Mutating a minibinder against a bacterial VRR-NUC domain-containing protein

The target is a VRR-NUC domain-containing protein from bacteria.

Target sequence: MQKNKMPVPTEAQEQMTLFSWAAMQSGKYPELNLLYHVPNGGSRHKAEAGRLRAEGVKAGVPDLCLPVARGQYHGLYIELKRQRGGRTSDHQSEWLDALSAQGYKAALCYGWEQAAGTIIEYLTGGGTHD

Starting binder sequence: SLDDYTDEDKELLDDLGEKPEFLDGLTVDNLPTEEQLKELAKELGIDFDVDDKSSFGEVMNYVILFIDYQEKKEEAEKKQ

All structures and outcomes described here are computed predictions, and none has been measured.

1. Phe56Ser replaces an aromatic ring in the binder's third helix that rests against target Ser20, Trp21, Met24 and Trp112. The variant is predicted to show greatly reduced binding compared with the starting design. No reliable complex emerges, but a small polar side chain probably suits this largely nonpolar patch poorly.

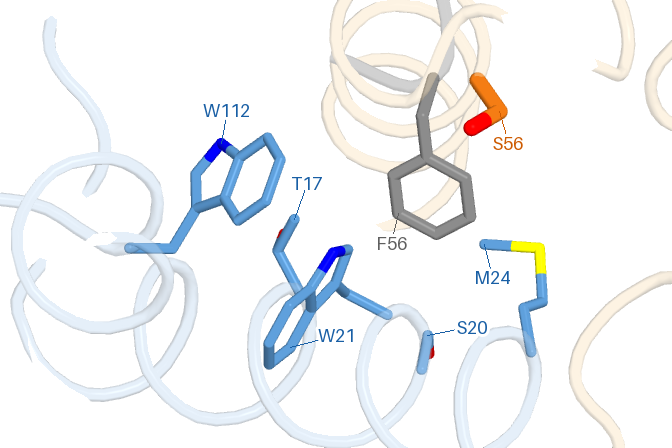
Phe56Ser, with the old side chain in gray, the new one in orange, and target Thr17, Ser20, Trp21, Met24 and Trp112 in blue. In every panel, a dashed line is a polar contact in that particular model; a bond that most other predictions lack is treated as absent in the text.

2. Phe56Arg puts a long, positively charged side chain in place of the same ring. Predicted affinity sinks far below that of the starting design. The binder cannot be placed with confidence, perhaps because burying a charge among the target's tryptophans and methionine is costly.

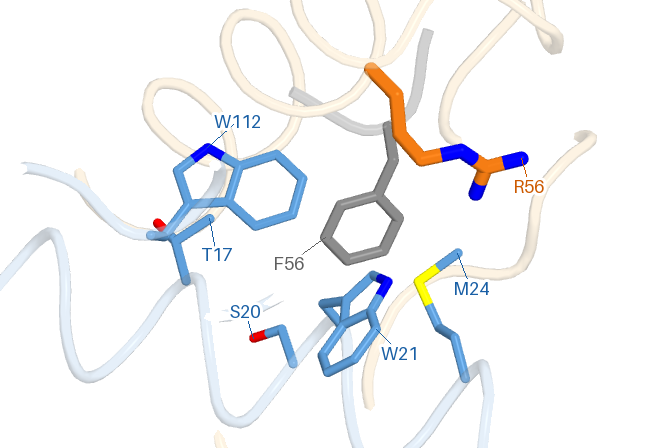
Phe56Arg beside target Trp21, Met24 and Trp112.

3. Phe56Met exchanges the ring for a flexible, nonpolar chain. After this mutation, the binder is expected to hold the target more loosely than the starting design does. Its position is uncertain, but the result suggests that nonpolar character alone is not enough here.

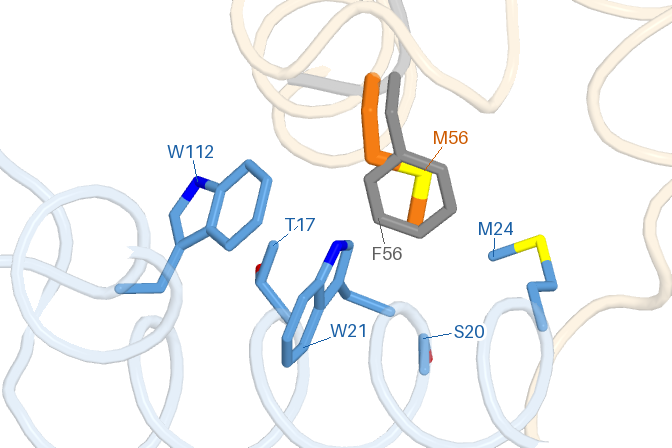
Phe56Met beside target Trp21, Met24 and Trp112.

4. Asn30Met alters a binder loop residue that only grazes target Met16. When it is introduced, the modelled complex is about as stable as before. Met30 finds no lasting partner, which may explain the indifference, although binder Lys53 gains contact with target Trp21. Asn30 stays.

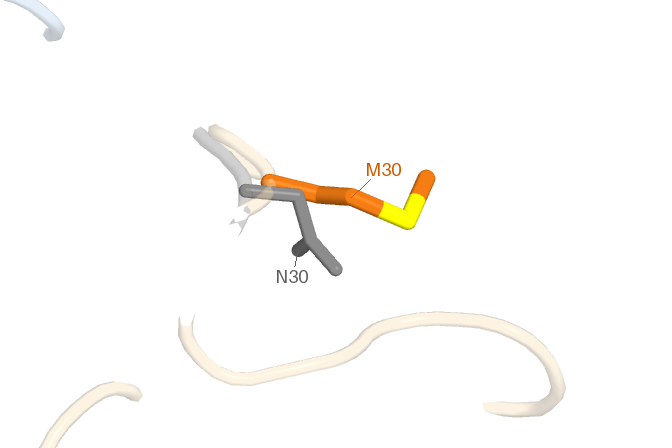
Asn30Met, with no target residue near enough to draw.

5. Phe56Val sets a short, branched side chain where the ring meets target Ser20, Trp21, Met24 and Trp112. The computed verdict is neutral for binding, and Phe56 stays. Val56 keeps only the Trp112 contact, but gains elsewhere may compensate: binder Val50 packs against target Gln25, binder Asp51 forms a salt bridge with target Lys28, and binder Ile64 reaches target Met16.

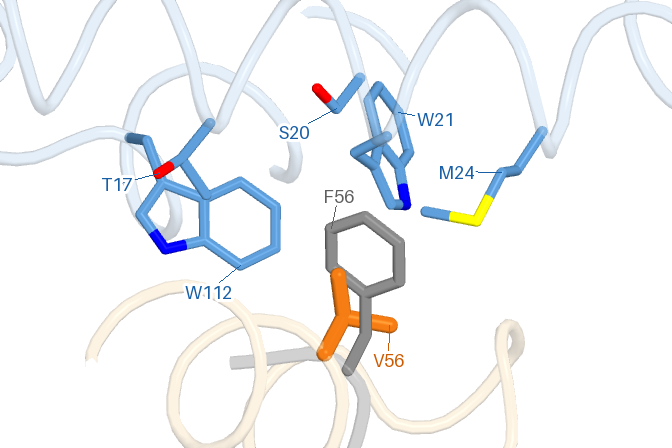
Phe56Val beside target Trp21, Met24 and Trp112.

6. Phe56Leu offers the same target patch a branched side chain one carbon larger than valine. The variant shows reduced predicted binding, with no dependable arrangement of the two proteins. Since the smaller valine is tolerated, shape probably matters as well as volume.

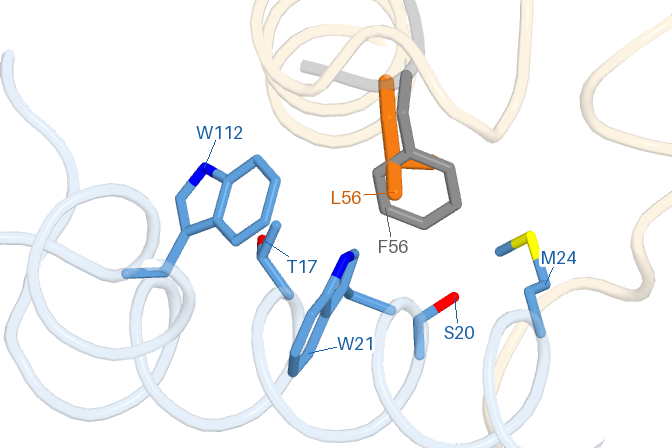
Phe56Leu beside target Trp21, Met24 and Trp112.

7. Asp51His changes a binder loop residue that hydrogen bonds to target Gln25. Predicted affinity stays roughly level with the starting design, so the mutation is not kept. His51 also bonds to Gln25, and binder Ile64 picks up target Met16. The glutamine's neutral amide apparently does not need a charged partner.

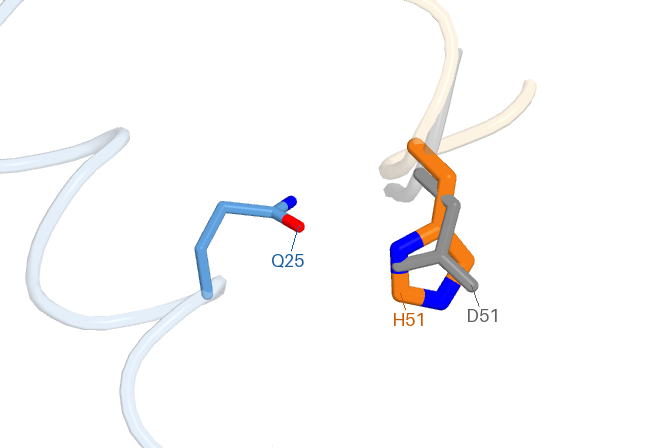
Asp51His next to target Gln25.

8. Met60Leu introduces a branch in a third-helix side chain that lies against target Thr17 and Ser20. Afterward, the binder's modelled grip is looser than that of the starting design. The new contacts cannot be established, though methionine's reach and flexibility may fit this stretch of target helix better.

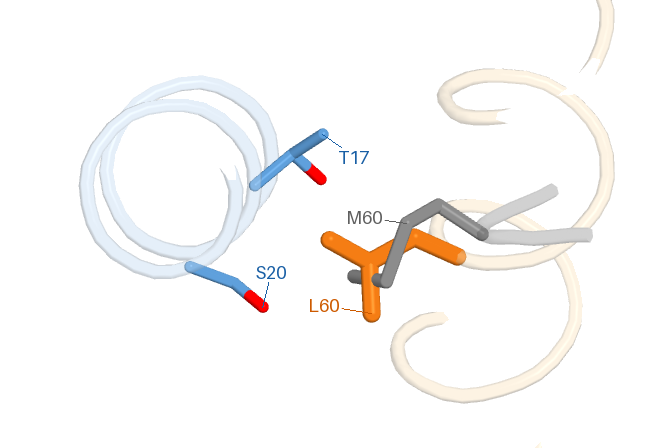
Met60Leu next to target Thr17 and Ser20.

9. Gly57Leu adds a bulky side chain where the binder's third helix just brushes target Trp112. With it in place, the predicted complex is much weaker and has no well-defined geometry. Glycine may allow a close approach that leucine obstructs.

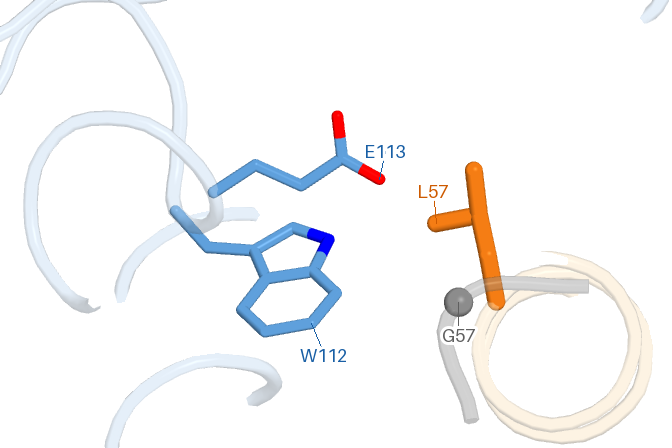
Gly57Leu near target Trp112 and Glu113.

10. Glu34Arg reverses the charge of a residue in the binder's second helix that leans on target Met24. The change is computed to be neutral for binding, and Glu34 is retained. Arg34 hydrogen bonds to the backbone of Met24, suggesting that a long side chain of either charge can find a useful contact.

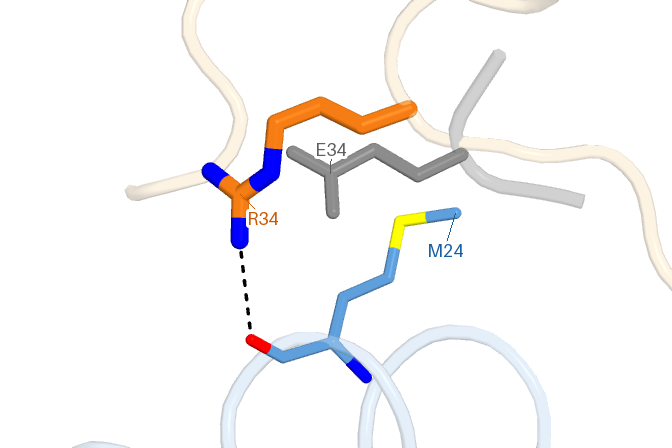
Glu34Arg next to target Met24.

11. Asp9Gln gives the binder's first helix a longer, uncharged side chain at a position with no consistent target contact. The variant is predicted to show improved binding and becomes the best design so far. Gln9 lies against target Met1 and hydrogen bonds to the backbone of target Lys5. Its extra reach and its amide, which can donate a hydrogen bond, probably help it engage this N-terminal loop. Gln9 is carried forward.

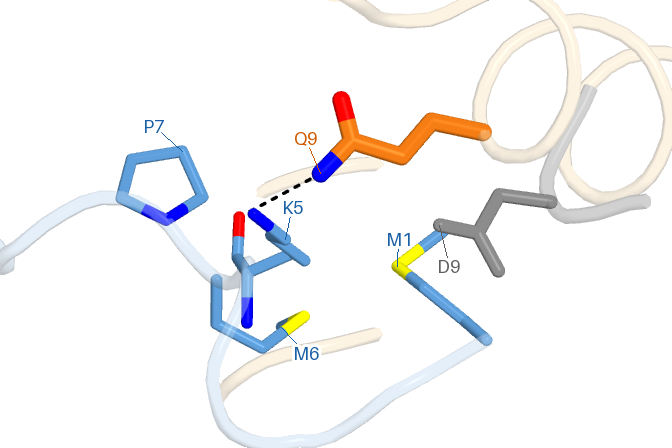
Asp9Gln with target Met1, Lys5, Met6 and Pro7.

12. Glu34Asp keeps the charge but shortens the binder side chain that touches target Met24. Computed affinity falls far below that of the best design so far. There is no trustworthy structure to inspect, but the tolerance for arginine suggests that length counts for more than charge. Aspartate is also less favorable in a helix.

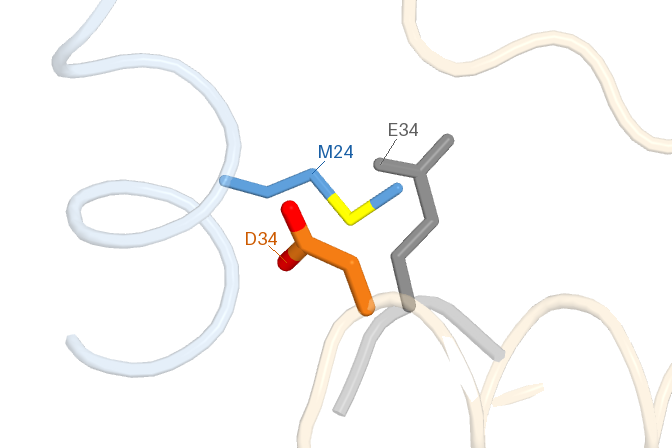
Glu34Asp next to target Met24.

13. Val50Ser puts a small polar residue at a binder loop position that contacts target Met24 and makes a backbone hydrogen bond to target Gln25. The binder is then predicted to hold on more loosely than the best design so far. Ser50 only skims Gln25, and the lost interactions probably outweigh a new contact between binder Ile64 and target Met16.

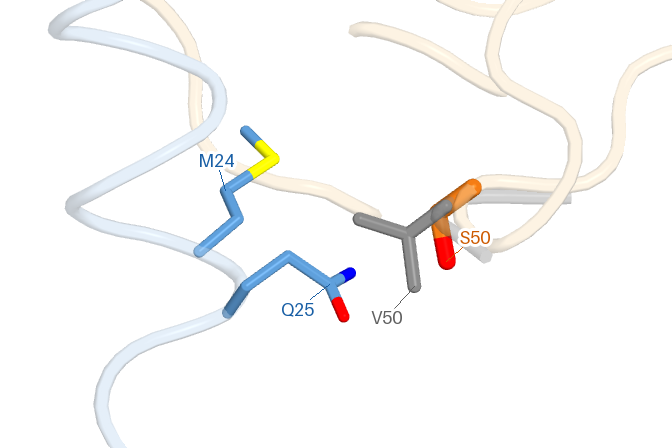
Val50Ser with target Met24 and Gln25.

14. Lys53Pro replaces a third-helix side chain that stretches across target Trp112, Glu113 and Ala116. When proline is introduced, the modelled complex is weaker, and its contacts are unresolved. Proline lacks lysine's long hydrocarbon stem and probably cannot cover the same surface.

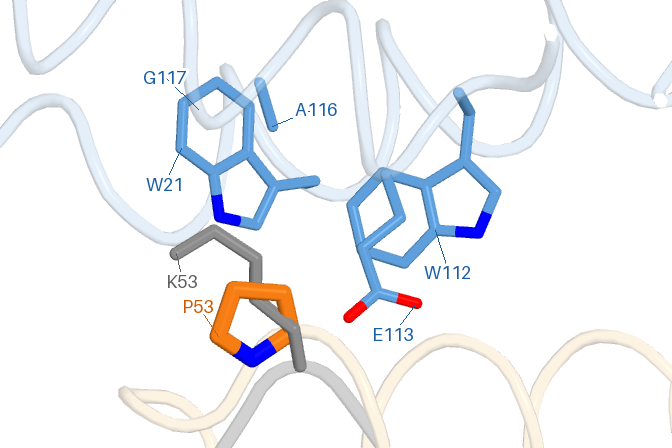
Lys53Pro near target Trp21, Trp112, Glu113 and Ala116.

15. Lys53Gly removes that same binder side chain altogether. The prediction rates this as destabilizing for binding, so Lys53 stays. Again the binder has no clear placement. Because rigid proline and flexible glycine both fall short, loss of the lysine side chain is the simplest shared explanation.

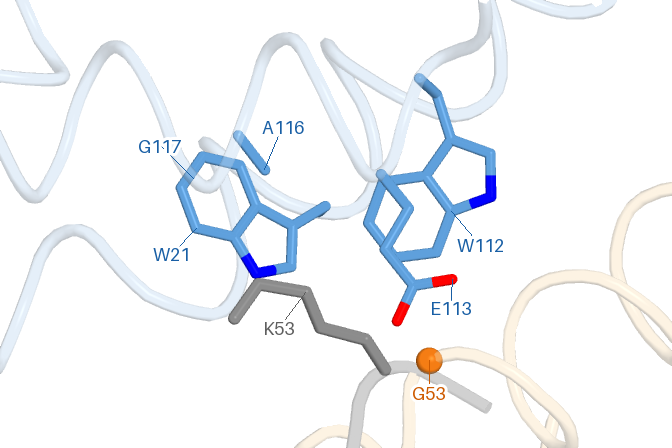
Lys53Gly near target Trp21, Trp112, Glu113 and Ala116.

16. Leu31Ile moves the branch point of a binder loop residue that sits against target Ser20. The variant shows essentially unchanged predicted binding and is not carried forward. Ile31 keeps the contact, so this spot seems to accept either nonpolar shape.

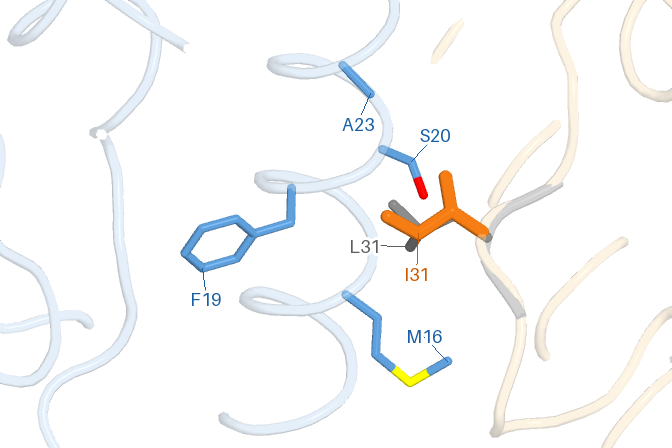
Leu31Ile with target Met16, Phe19, Ser20 and Ala23.

17. Gly57Ser adds a small polar side chain where the binder lightly touches target Trp112. Expected affinity drops below that of the best design so far, and no convincing bound structure results. The penalty is milder than with leucine, consistent with a tight space in which larger side chains cost more.

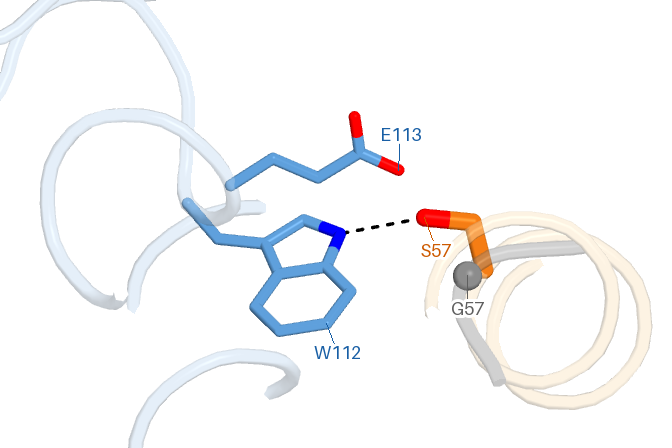
Gly57Ser near target Trp112 and Glu113.

18. Leu65Ala trims a third-helix side chain that contacts target Met6 and Pro7. After this mutation, the binder is predicted to hold the target much more tightly, and Ala65 joins Gln9 in the best design so far. Ala65 still touches Met6, while binder Gln9 and Leu13 now meet that methionine too, and binder Tyr5 reaches target Pro7. Removing bulk probably lets the target's loop settle against more of the binder.

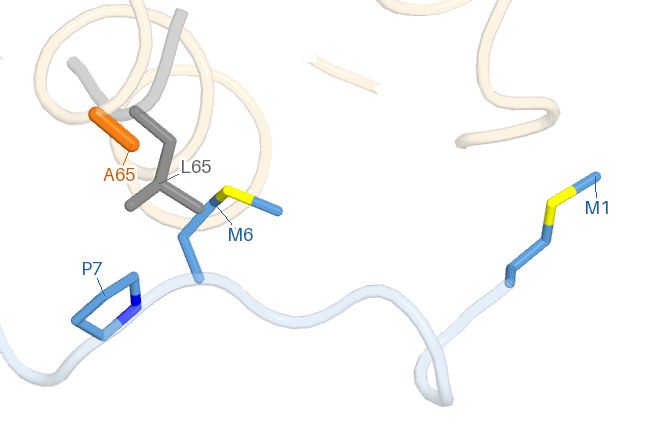
Leu65Ala with target Met1, Met6 and Pro7.

19. Ile64Leu reshapes the neighboring binder residue, which rests on target Pro9 and Gln13. With leucine there, the computed complex is tighter, and the mutation is kept. Leu64 retains Gln13 and trades Pro9 for target Met16, while binder Leu31 and Pro32 lose contact with target Ser20. Better nonpolar packing against the methionine, or leucine's greater preference for helices, may outweigh those losses.

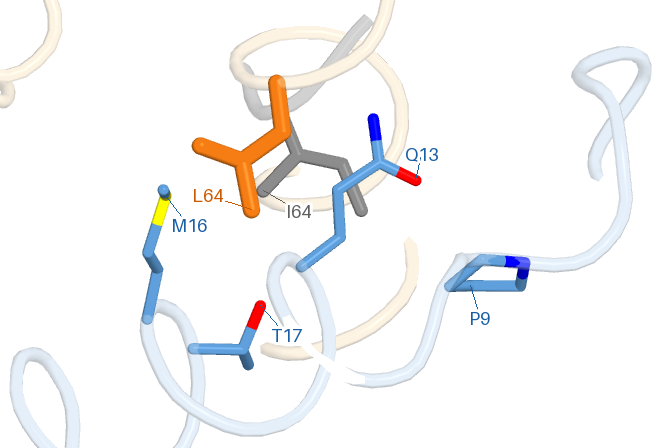
Ile64Leu with target Pro9, Gln13, Met16 and Thr17.

The best design overall is Asp9Gln+Ile64Leu+Leu65Ala, which is predicted to bind far better than the starting design and has a confidently modelled interface.

Final binder sequence: SLDDYTDEQKELLDDLGEKPEFLDGLTVDNLPTEEQLKELAKELGIDFDVDDKSSFGEVMNYVLAFIDYQEKKEEAEKKQ

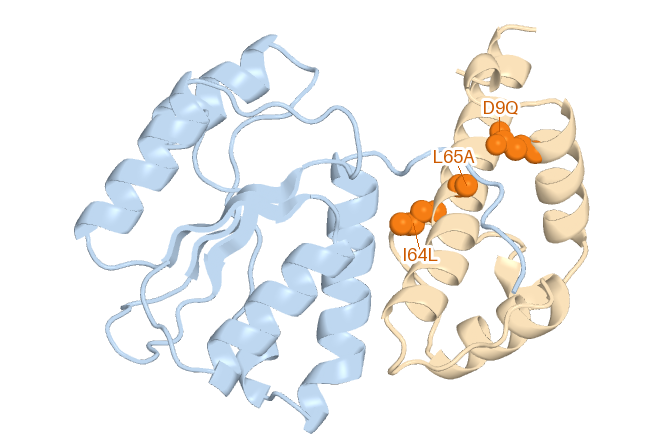
The final complex, with the target in pale blue, the binder in pale orange and the Asp9Gln+Ile64Leu+Leu65Ala side chains as orange spheres.

The predictions favor a binder that covers the target's helical surface around Trp21, Met24 and Trp112. On the binder, this calls for phenylalanine at 56, where valine is the only tested substitute that keeps pace, along with lysine's long side chain at 53, glycine at 57 and flexible methionine at 60. Near target Met24 and Gln25, they favor nonpolar valine at binder position 50, a long side chain of either charge at 34, and a hydrogen bonding residue such as aspartate or histidine at 51.

Toward the target's N terminus, the preferred binder residues are Gln9 to bond with the backbone of target Lys5, a small Ala65 beside target Met6, and Leu64 against target Gln13 and Met16. The predictions argue against polar or charged residues at binder position 56, as well as methionine or leucine there. They also disfavor adding a side chain at 57, shortening those at 34 and 53, placing serine at 50, and using leucine at 60 or 65.